# Fitting a nanobody to HPr

How can one binder satisfy both oily side chains and the polar groups beside them? Covering hydrocarbon is usually favourable, but burying a polar group costs energy unless its hydrogen bonds to water are replaced. The phosphocarrier protein HPr from Bacillales poses this problem at a site where isoleucine, valine and methionine lie among serine, threonine and asparagine. All structures and binding effects here are computed rather than measured.

Target sequence: MVEKIYTITSGSGLHTRPSTLLVNTITSFTSEVFIEYKNKQINLKSIIGVMSLGIPEGAKVKVTAEGYDSVQVIESIDMVMQQEGLGVW

Starting nanobody: QVQLVESGGGLVQAGDSLTLSCAASGRSISDYHLGWFRQHPGKEREFVASIERSDGPPYYADSVKGRFTISRDDVKNMVYLQMNSLKPEDTAVYYCAAEKLEILGDLLFPLIYWGQGTQVTVSS

The two are predicted to dock like this:
Amino acid sequence: MVEKIYTITSGSGLHTRPSTLLVNTITSFTSEVFIEYKNKQINLKSIIGVMSLGIPEGAKVKVTAEGYDSVQVIESIDMVMQQEGLGVW
Amino acid sequence: QVQLVESGGGLVQAGDSLTLSCAASGRSISDYHLGWFRQHPGKEREFVASIERSDGPPYYADSVKGRFTISRDDVKNMVYLQMNSLKPEDTAVYYCAAEKLEILGDLLFPLIYWGQGTQVTVSS
């Protein structure tokens, strides 16, 4: 199990486009992947799920990956967060 | 390809109730994660409610919890949003959404299909 905390820097938070980018980056990994905001945890493989959290700019979110490829999941999230300006850590 | 058409919007007064309907065609909604979103003037589209393809519980944005109820009728291929105790802050275009994992070139992608929206206006 690997977990990491990000601060969201996307100007509209995790709205439709950032949520789609984030989810698409990790959907094909075999690990179970979750995102948590304000003590609500949602499957990070669902765009509707991520949007349901209402994550604004400046929010702290925790991503948890559990499975064989969990390290690769977190590395891929780091890359998309940086490349797309979605978050920092 | 599922197609979604919302209806039931209109002008109402604060405290009123309204039911939105979303008619799906092209595919059965039984395999879809379903939701309602809304867009206030000049804002990004925001989450209102969702209901999973299984018998799991529905989820609601904090701003509508206790006032709105999402439901699905897989036989009629319909999604509903019952809106009670409406407030002027609920004024928005409401969109129906359906999400399903699809295979594209050996990769899995969640795809969201959107309706065209229905206007809800709540006067004070």

Numbering is sequential along each chain, with no antibody scheme. Target residues are introduced by "HPr"; all others belong to the nanobody. Each mutant is made from, and compared with, the parent sequence, meaning the best design so far.

## F109L and P110A

Problem: In CDR3, F109 grazes HPr N24, and P110 rests against HPr V23, T27 and I47. Should F109L with P110A be considered a gain-of-binding mutant?

Solution: Yes, it is predicted to gain binding and becomes the parent sequence. L109 settles against HPr N24, while A110 keeps touching HPr I47 and hydrogen-bonds to HPr N24 through its backbone. Removing proline frees a backbone NH, which may explain the gain, though either substitution could contribute.

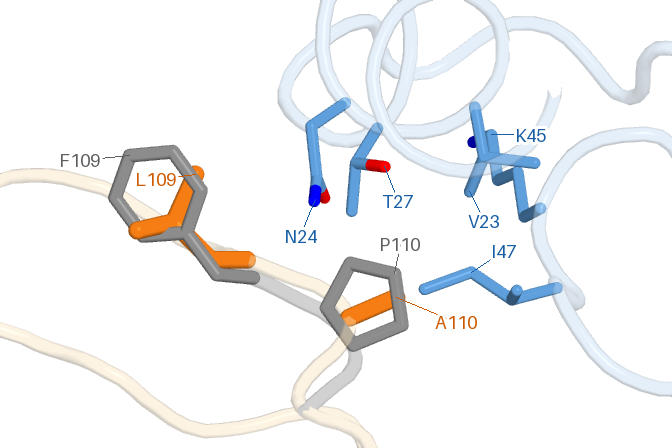
F109L and P110A beside HPr V23, N24, T27 and I47, with old side chains gray, new ones orange and target residues blue. Each close-up shows one of several predicted models, with close polar atoms joined by dashes; the text goes by what most predictions agree on, which may be fewer bonds.

## E99Q and A110S

Problem: E99 in CDR3 hydrogen-bonds to HPr S46 and the backbone of HPr I47 and I48; A110 meets HPr N24 and I47. Does E99Q with A110S favour binding or disfavour it?

Solution: It strongly disfavours predicted binding. S110 keeps alanine's contacts, but Q99 retains only the hydrogen bond to HPr I47, and H33 loses its hold on HPr S46 and I48. An amide probably serves this cluster of donors less well than a carboxylate.

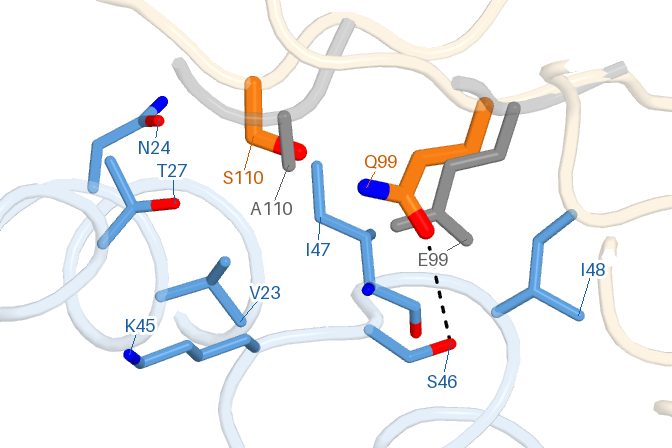
E99Q and A110S near HPr N24, S46, I47 and I48.

## S50M and A110L

Problem: S50 in CDR2 just reaches HPr I48, and A110 lies against HPr I47. What does S50M with A110L do to binding?

Solution: It weakens modelled binding. M50 contacts HPr I48 and L110 adds HPr V23 and K45, but H33 loses HPr S46 and I48. The extra bulk may displace useful contacts.

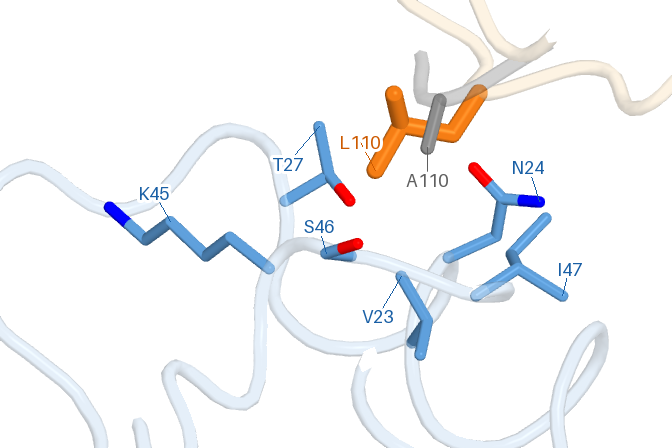
A110L near HPr V23, N24, K45 and I47.

## L101E and I112T

Problem: In CDR3, L101 brushes HPr T27 and K45, while I112 covers HPr I47 and I48. Does L101E with I112T weaken binding?

Solution: Yes, predicted binding falls sharply. The nanobody shifts, E101 hydrogen-bonds to HPr N43, and T112 scarcely reaches HPr I47. Smaller, polar threonine is probably a poor cover for the isoleucines.

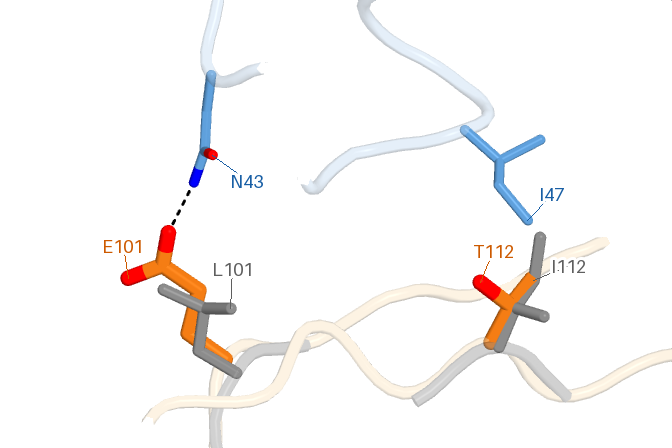
L101E and I112T near HPr N43 and I47, with the old binder laid onto the new pose.

## H33M and I112V

Problem: H33 in CDR1 hydrogen-bonds to HPr S46 and touches HPr I48; I112 contacts HPr I47 and I48. Is H33M with I112V a gain-of-binding mutant?

Solution: No, it is expected to lose binding. In a shifted pose, M33 touches HPr I48 and G49 without the hydrogen bond, and V112 has no lasting contact. Valine may be too short, although its effect is not isolated.

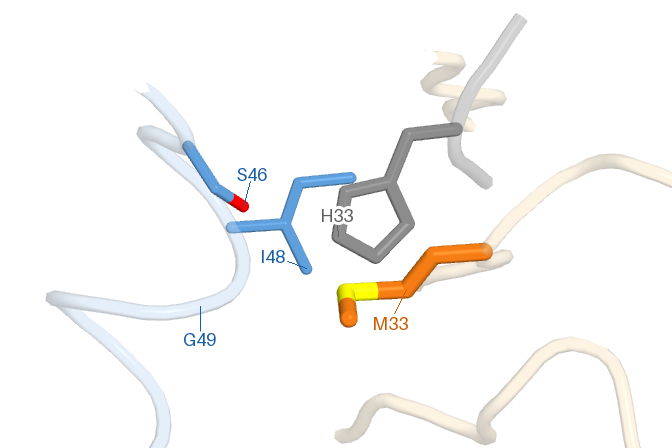
H33M near HPr S46, I48 and G49.

## L101F and A110S

Problem: L101 skims HPr T27 and K45, and A110 engages HPr N24 and I47. Does L101F with A110S favour binding or disfavour it?

Solution: It disfavours computed binding. F101 lies against HPr N43, K45 and S46, and S110 bonds to the backbone of HPr K45 instead. The pose moves and E99 loses its bond to HPr I48, which may outweigh the additions.

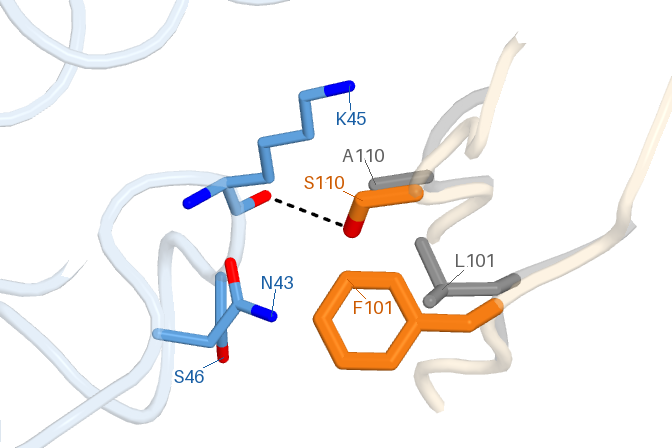
L101F and A110S near HPr N43, K45 and S46, with the old binder laid onto the new pose.

## D106G and L107R

Problem: In CDR3, D106 has no consistent target partner and L107 grazes HPr S28. What does D106G with L107R do to binding?

Solution: It strengthens predicted binding, and both substitutions join the parent sequence. G106 still lacks a partner and R107 only grazes HPr S28, so contacts do not explain the gain. Altered charge or loop flexibility might.

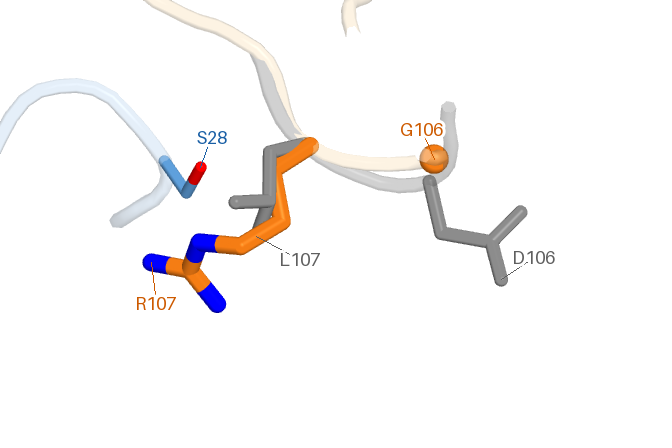
D106G and L107R near HPr S28.

## L34V and L108Q

Problem: L34 in CDR1 brushes HPr I48. L108 in CDR3 leans on HPr T27, and its backbone bonds to HPr S28. Does L34V with L108Q weaken binding?

Solution: Yes, it is predicted to. Q108 trades packing for a hydrogen bond to the backbone of HPr T27, while V34 remains marginal. The new bond may not repay the lost packing, or valine may disturb the nanobody's core.

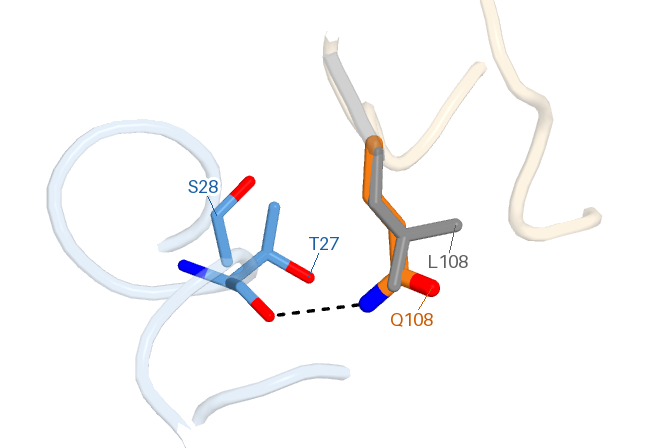
L108Q near HPr T27 and S28.

## E99W and A110T

Problem: E99 bonds to HPr S46, I47 and I48, and A110 meets HPr N24 and I47. Should E99W with A110T count as a gain-of-binding mutant?

Solution: No, the computed loss is large. No reliable arrangement of the complex emerges, so new contacts cannot be read. Tryptophan plausibly cannot fit where the carboxylate sits or accept its hydrogen bonds.

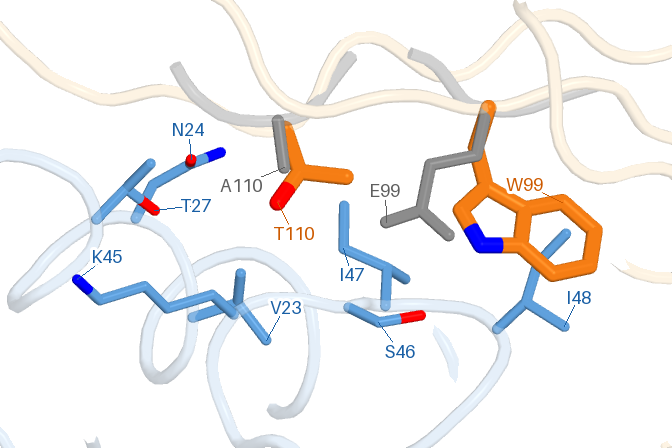
E99W and A110T laid onto the earlier pose, near HPr N24, S46, I47 and I48.

## E99S and I112L

Problem: E99 bonds along HPr S46 to I48, and I112 covers HPr I47 and I48. Does E99S with I112L favour binding or disfavour it?

Solution: It heavily disfavours modelled binding. L112 still covers both isoleucines, but S99 merely touches HPr I48, and H33 loses HPr S46 and I48. Serine seems too short to reach glutamate's hydrogen-bond partners.

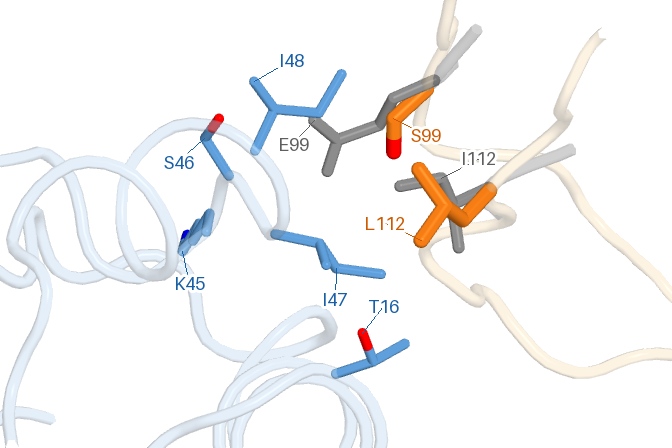
E99S and I112L near HPr S46, I47 and I48.

## R107G and L109I

Problem: R107 skims HPr S28, and L109 rests on HPr N24. What does R107G with L109I do to binding?

Solution: It weakens predicted binding. G107 stays peripheral, and I109 only brushes HPr N24 and T27. Branching near the backbone may spoil the fit at 109, and losing arginine's charge could also matter.

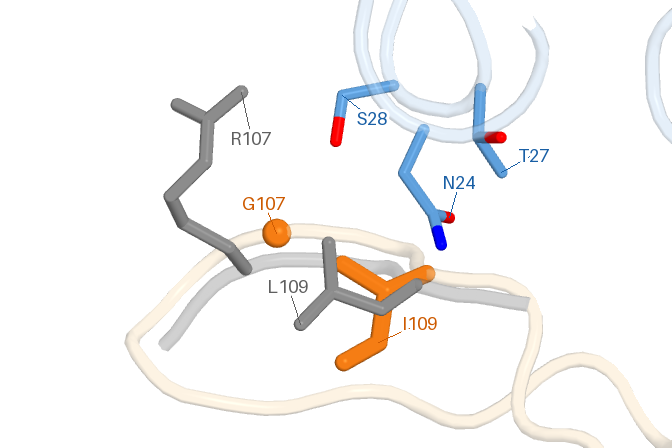
R107G and L109I near HPr N24, T27 and S28.

## H33D and E99S

Problem: H33 and E99 both bond to HPr S46, and E99 also holds the backbone of HPr I47 and I48. Does H33D with E99S weaken binding?

Solution: Yes, computed binding drops. D33 keeps a bond to HPr S46, but S99 only touches HPr I48. The acid at 33 apparently cannot replace glutamate's bonds to the backbone.

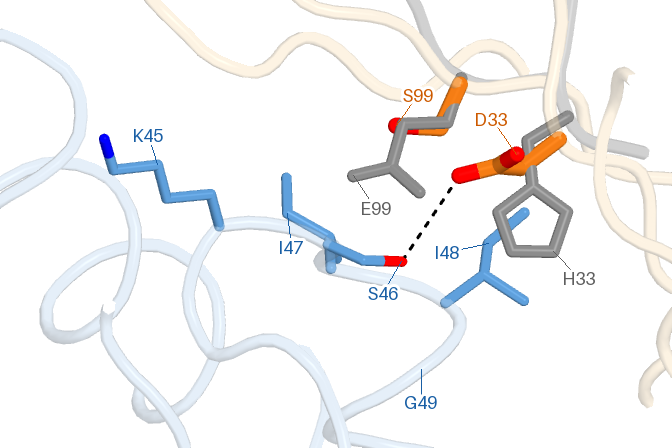
H33D and E99S near HPr S46, I47 and I48.

## E99H and L108Q

Problem: E99 engages HPr S46 to I48, while L108 meets HPr T27 and S28. Is E99H with L108Q a gain-of-binding mutant?

Solution: No, it is predicted to lose a great deal of binding, and its placement is too uncertain to assign contacts. A largely neutral ring is probably a poor substitute for the carboxylate, though Q108 may add to the loss.

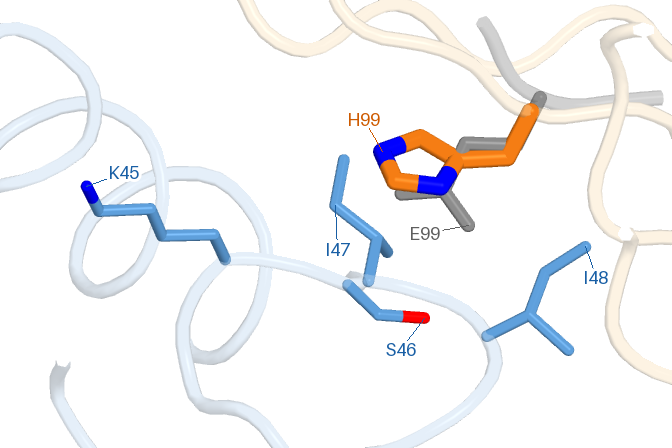
E99H near HPr K45, S46, I47 and I48.

## L34I and E99M

Problem: L34 lightly touches HPr I48, and E99 bonds to HPr S46, I47 and I48. Does L34I with E99M favour binding or disfavour it?

Solution: It greatly disfavours predicted binding. The pose shifts, I34 stays marginal, and M99 lies against HPr I47, I48 and M51 without hydrogen bonds. Oily contact here likely leaves the target's donors unsatisfied.

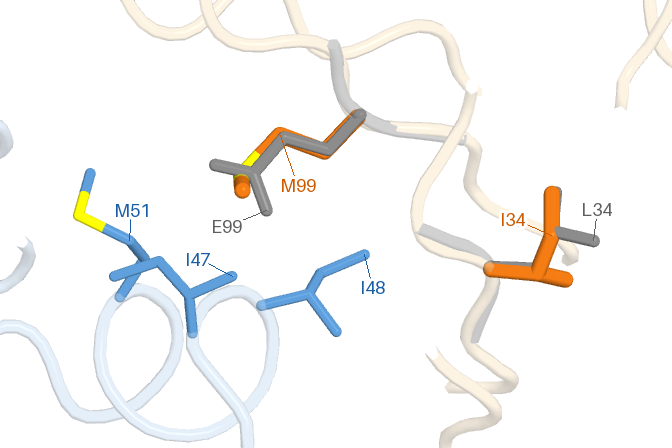
L34I and E99M near HPr I47, I48 and M51, with the old binder laid onto the new pose.

## H33D and A110T

Problem: H33 contacts HPr S46 and I48, and A110 contacts HPr N24 and I47. What does H33D with A110T do to binding?

Solution: It strengthens modelled binding, and this mutant becomes the parent sequence. T110 keeps alanine's contacts, touches HPr V23, and hydrogen-bonds to HPr T27 and the backbone of HPr K45. Its methyl and hydroxyl seem to suit this mixed surface, though the pair shares the credit. The gain comes despite D33 only grazing HPr I48 and despite lost contacts at E99, L108 and I112.

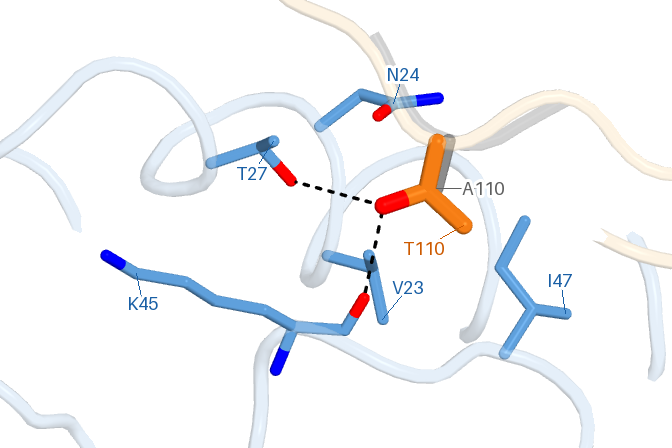
A110T near HPr V23, N24, T27, K45 and I47.

## E99K and L108I

Problem: E99 still bonds to HPr S46, I47 and I48, while L108 now just brushes HPr T27 and S28. Does E99K with L108I weaken binding?

Solution: Yes, severely, according to the prediction, which yields no dependable pose. Lysine would bring a positively charged donor to a site that appears to need an acceptor.

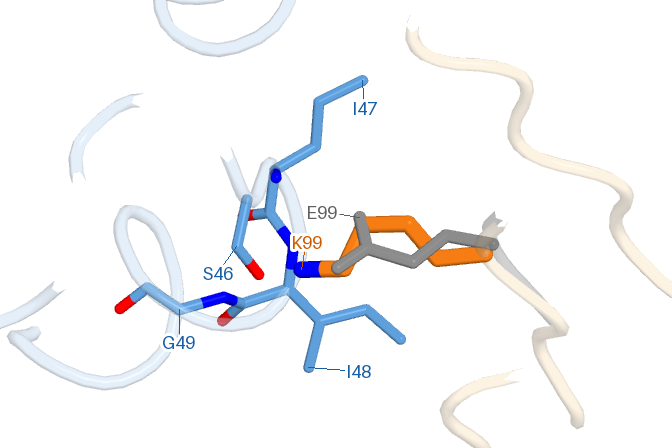
E99K laid onto the earlier pose, near HPr S46, I47, I48 and G49.

## E99D and L108F

Problem: E99 holds HPr S46 to I48, and L108 skims HPr T27 and S28. Should E99D with L108F be considered a gain-of-binding mutant?

Solution: No, a large loss is predicted. D99 keeps the hydrogen bonds and F108 rests on HPr S28, so contacts leave this unexplained. The shorter acid may strain the fit, or the ring may burden the loop.

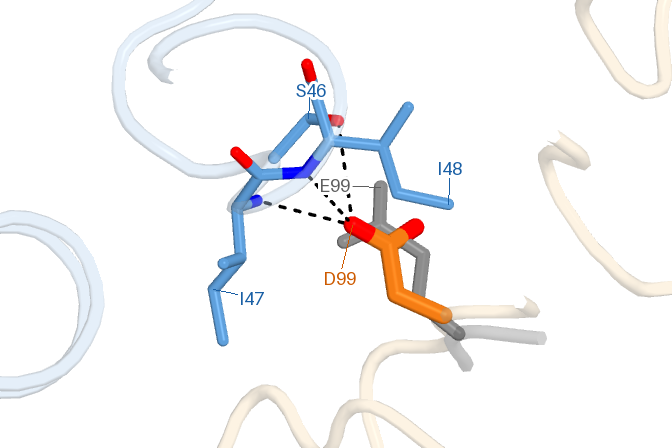
E99D near HPr S46, I47 and I48.

## L101H and L109F

Problem: L101 grazes HPr T27, and L109 lies against HPr N24. Does L101H with L109F favour binding or disfavour it?

Solution: Neither, it seems: predicted binding is about level, and the parent sequence stays. H101 bonds to the backbone of HPr K45, and F109 keeps contact with HPr N24. Both may be tolerated, or their effects may cancel.

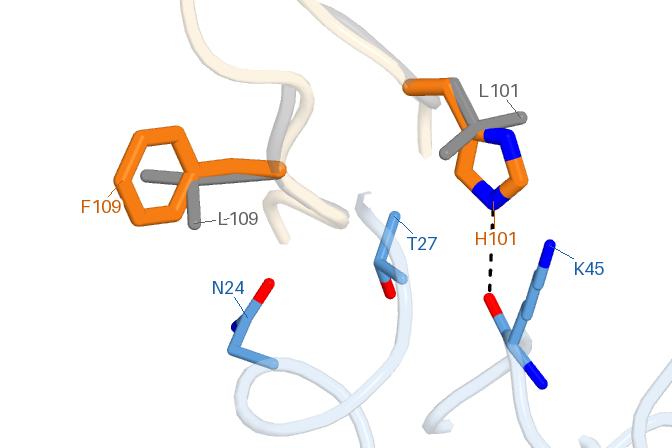
L101H and L109F near HPr N24, T27 and K45.

## L108D and L109V

Problem: L108 lightly meets HPr T27 and S28, and L109 rests on HPr N24. What does L108D with L109V do to binding?

Solution: It weakens computed binding. D108 contacts HPr T27, but V109 hardly reaches HPr N24 and T27. As with isoleucine, early branching may fit poorly at 109; the added charge could also cost something.

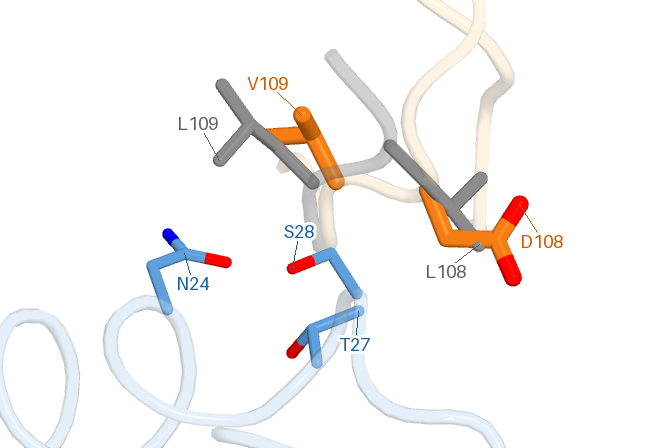
L108D and L109V near HPr N24, T27 and S28.

## What HPr wants from a binder

The best design carries H33D, D106G, L107R, F109L and P110T. It is predicted to bind far better than the starting nanobody, with a confidently modelled interface.

Final sequence: QVQLVESGGGLVQAGDSLTLSCAASGRSISDYDLGWFRQHPGKEREFVASIERSDGPPYYADSVKGRFTISRDDVKNMVYLQMNSLKPEDTAVYYCAAEKLEILGGRLLTLIYWGQGTQVTVSS

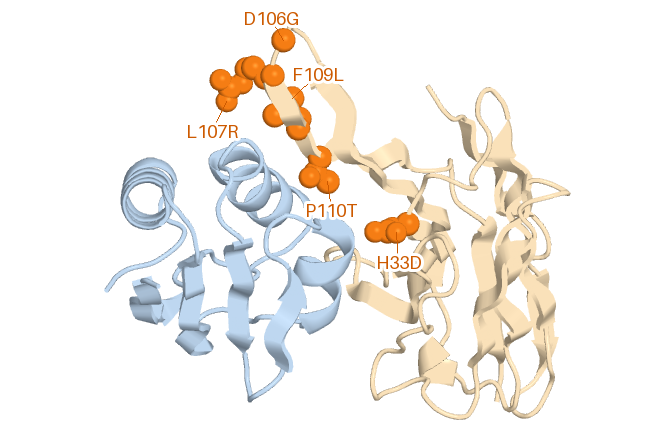
The final complex, with HPr pale blue, the nanobody pale orange and side chains that differ from the start as orange spheres.

Above all, the predictions favour glutamate at 99, accepting hydrogen bonds from HPr S46 and the backbone of HPr I47 and I48. Every mutant replacing it fares worse, even with aspartate. At 110 they favour threonine, tested successfully alongside D33, which offers both packing and hydrogen bonds in little space.

Around these, they favour hydrophobic cover: I112 on HPr I47, and leucine or perhaps phenylalanine at 109 on HPr N24. The unvaried framework completes the interface, with F37 on HPr I48 and M51, F47 on HPr S52, W114 on HPr T16, and E44 bonding to HPr H15. G106 with R107 is preferred despite little direct contact.

Because substitutions come in pairs, individual rules remain inferences. The predictions nevertheless argue against replacing E99, shrinking I112, placing isoleucine or valine at 109, or adding bulk at the expense of existing hydrogen bonds.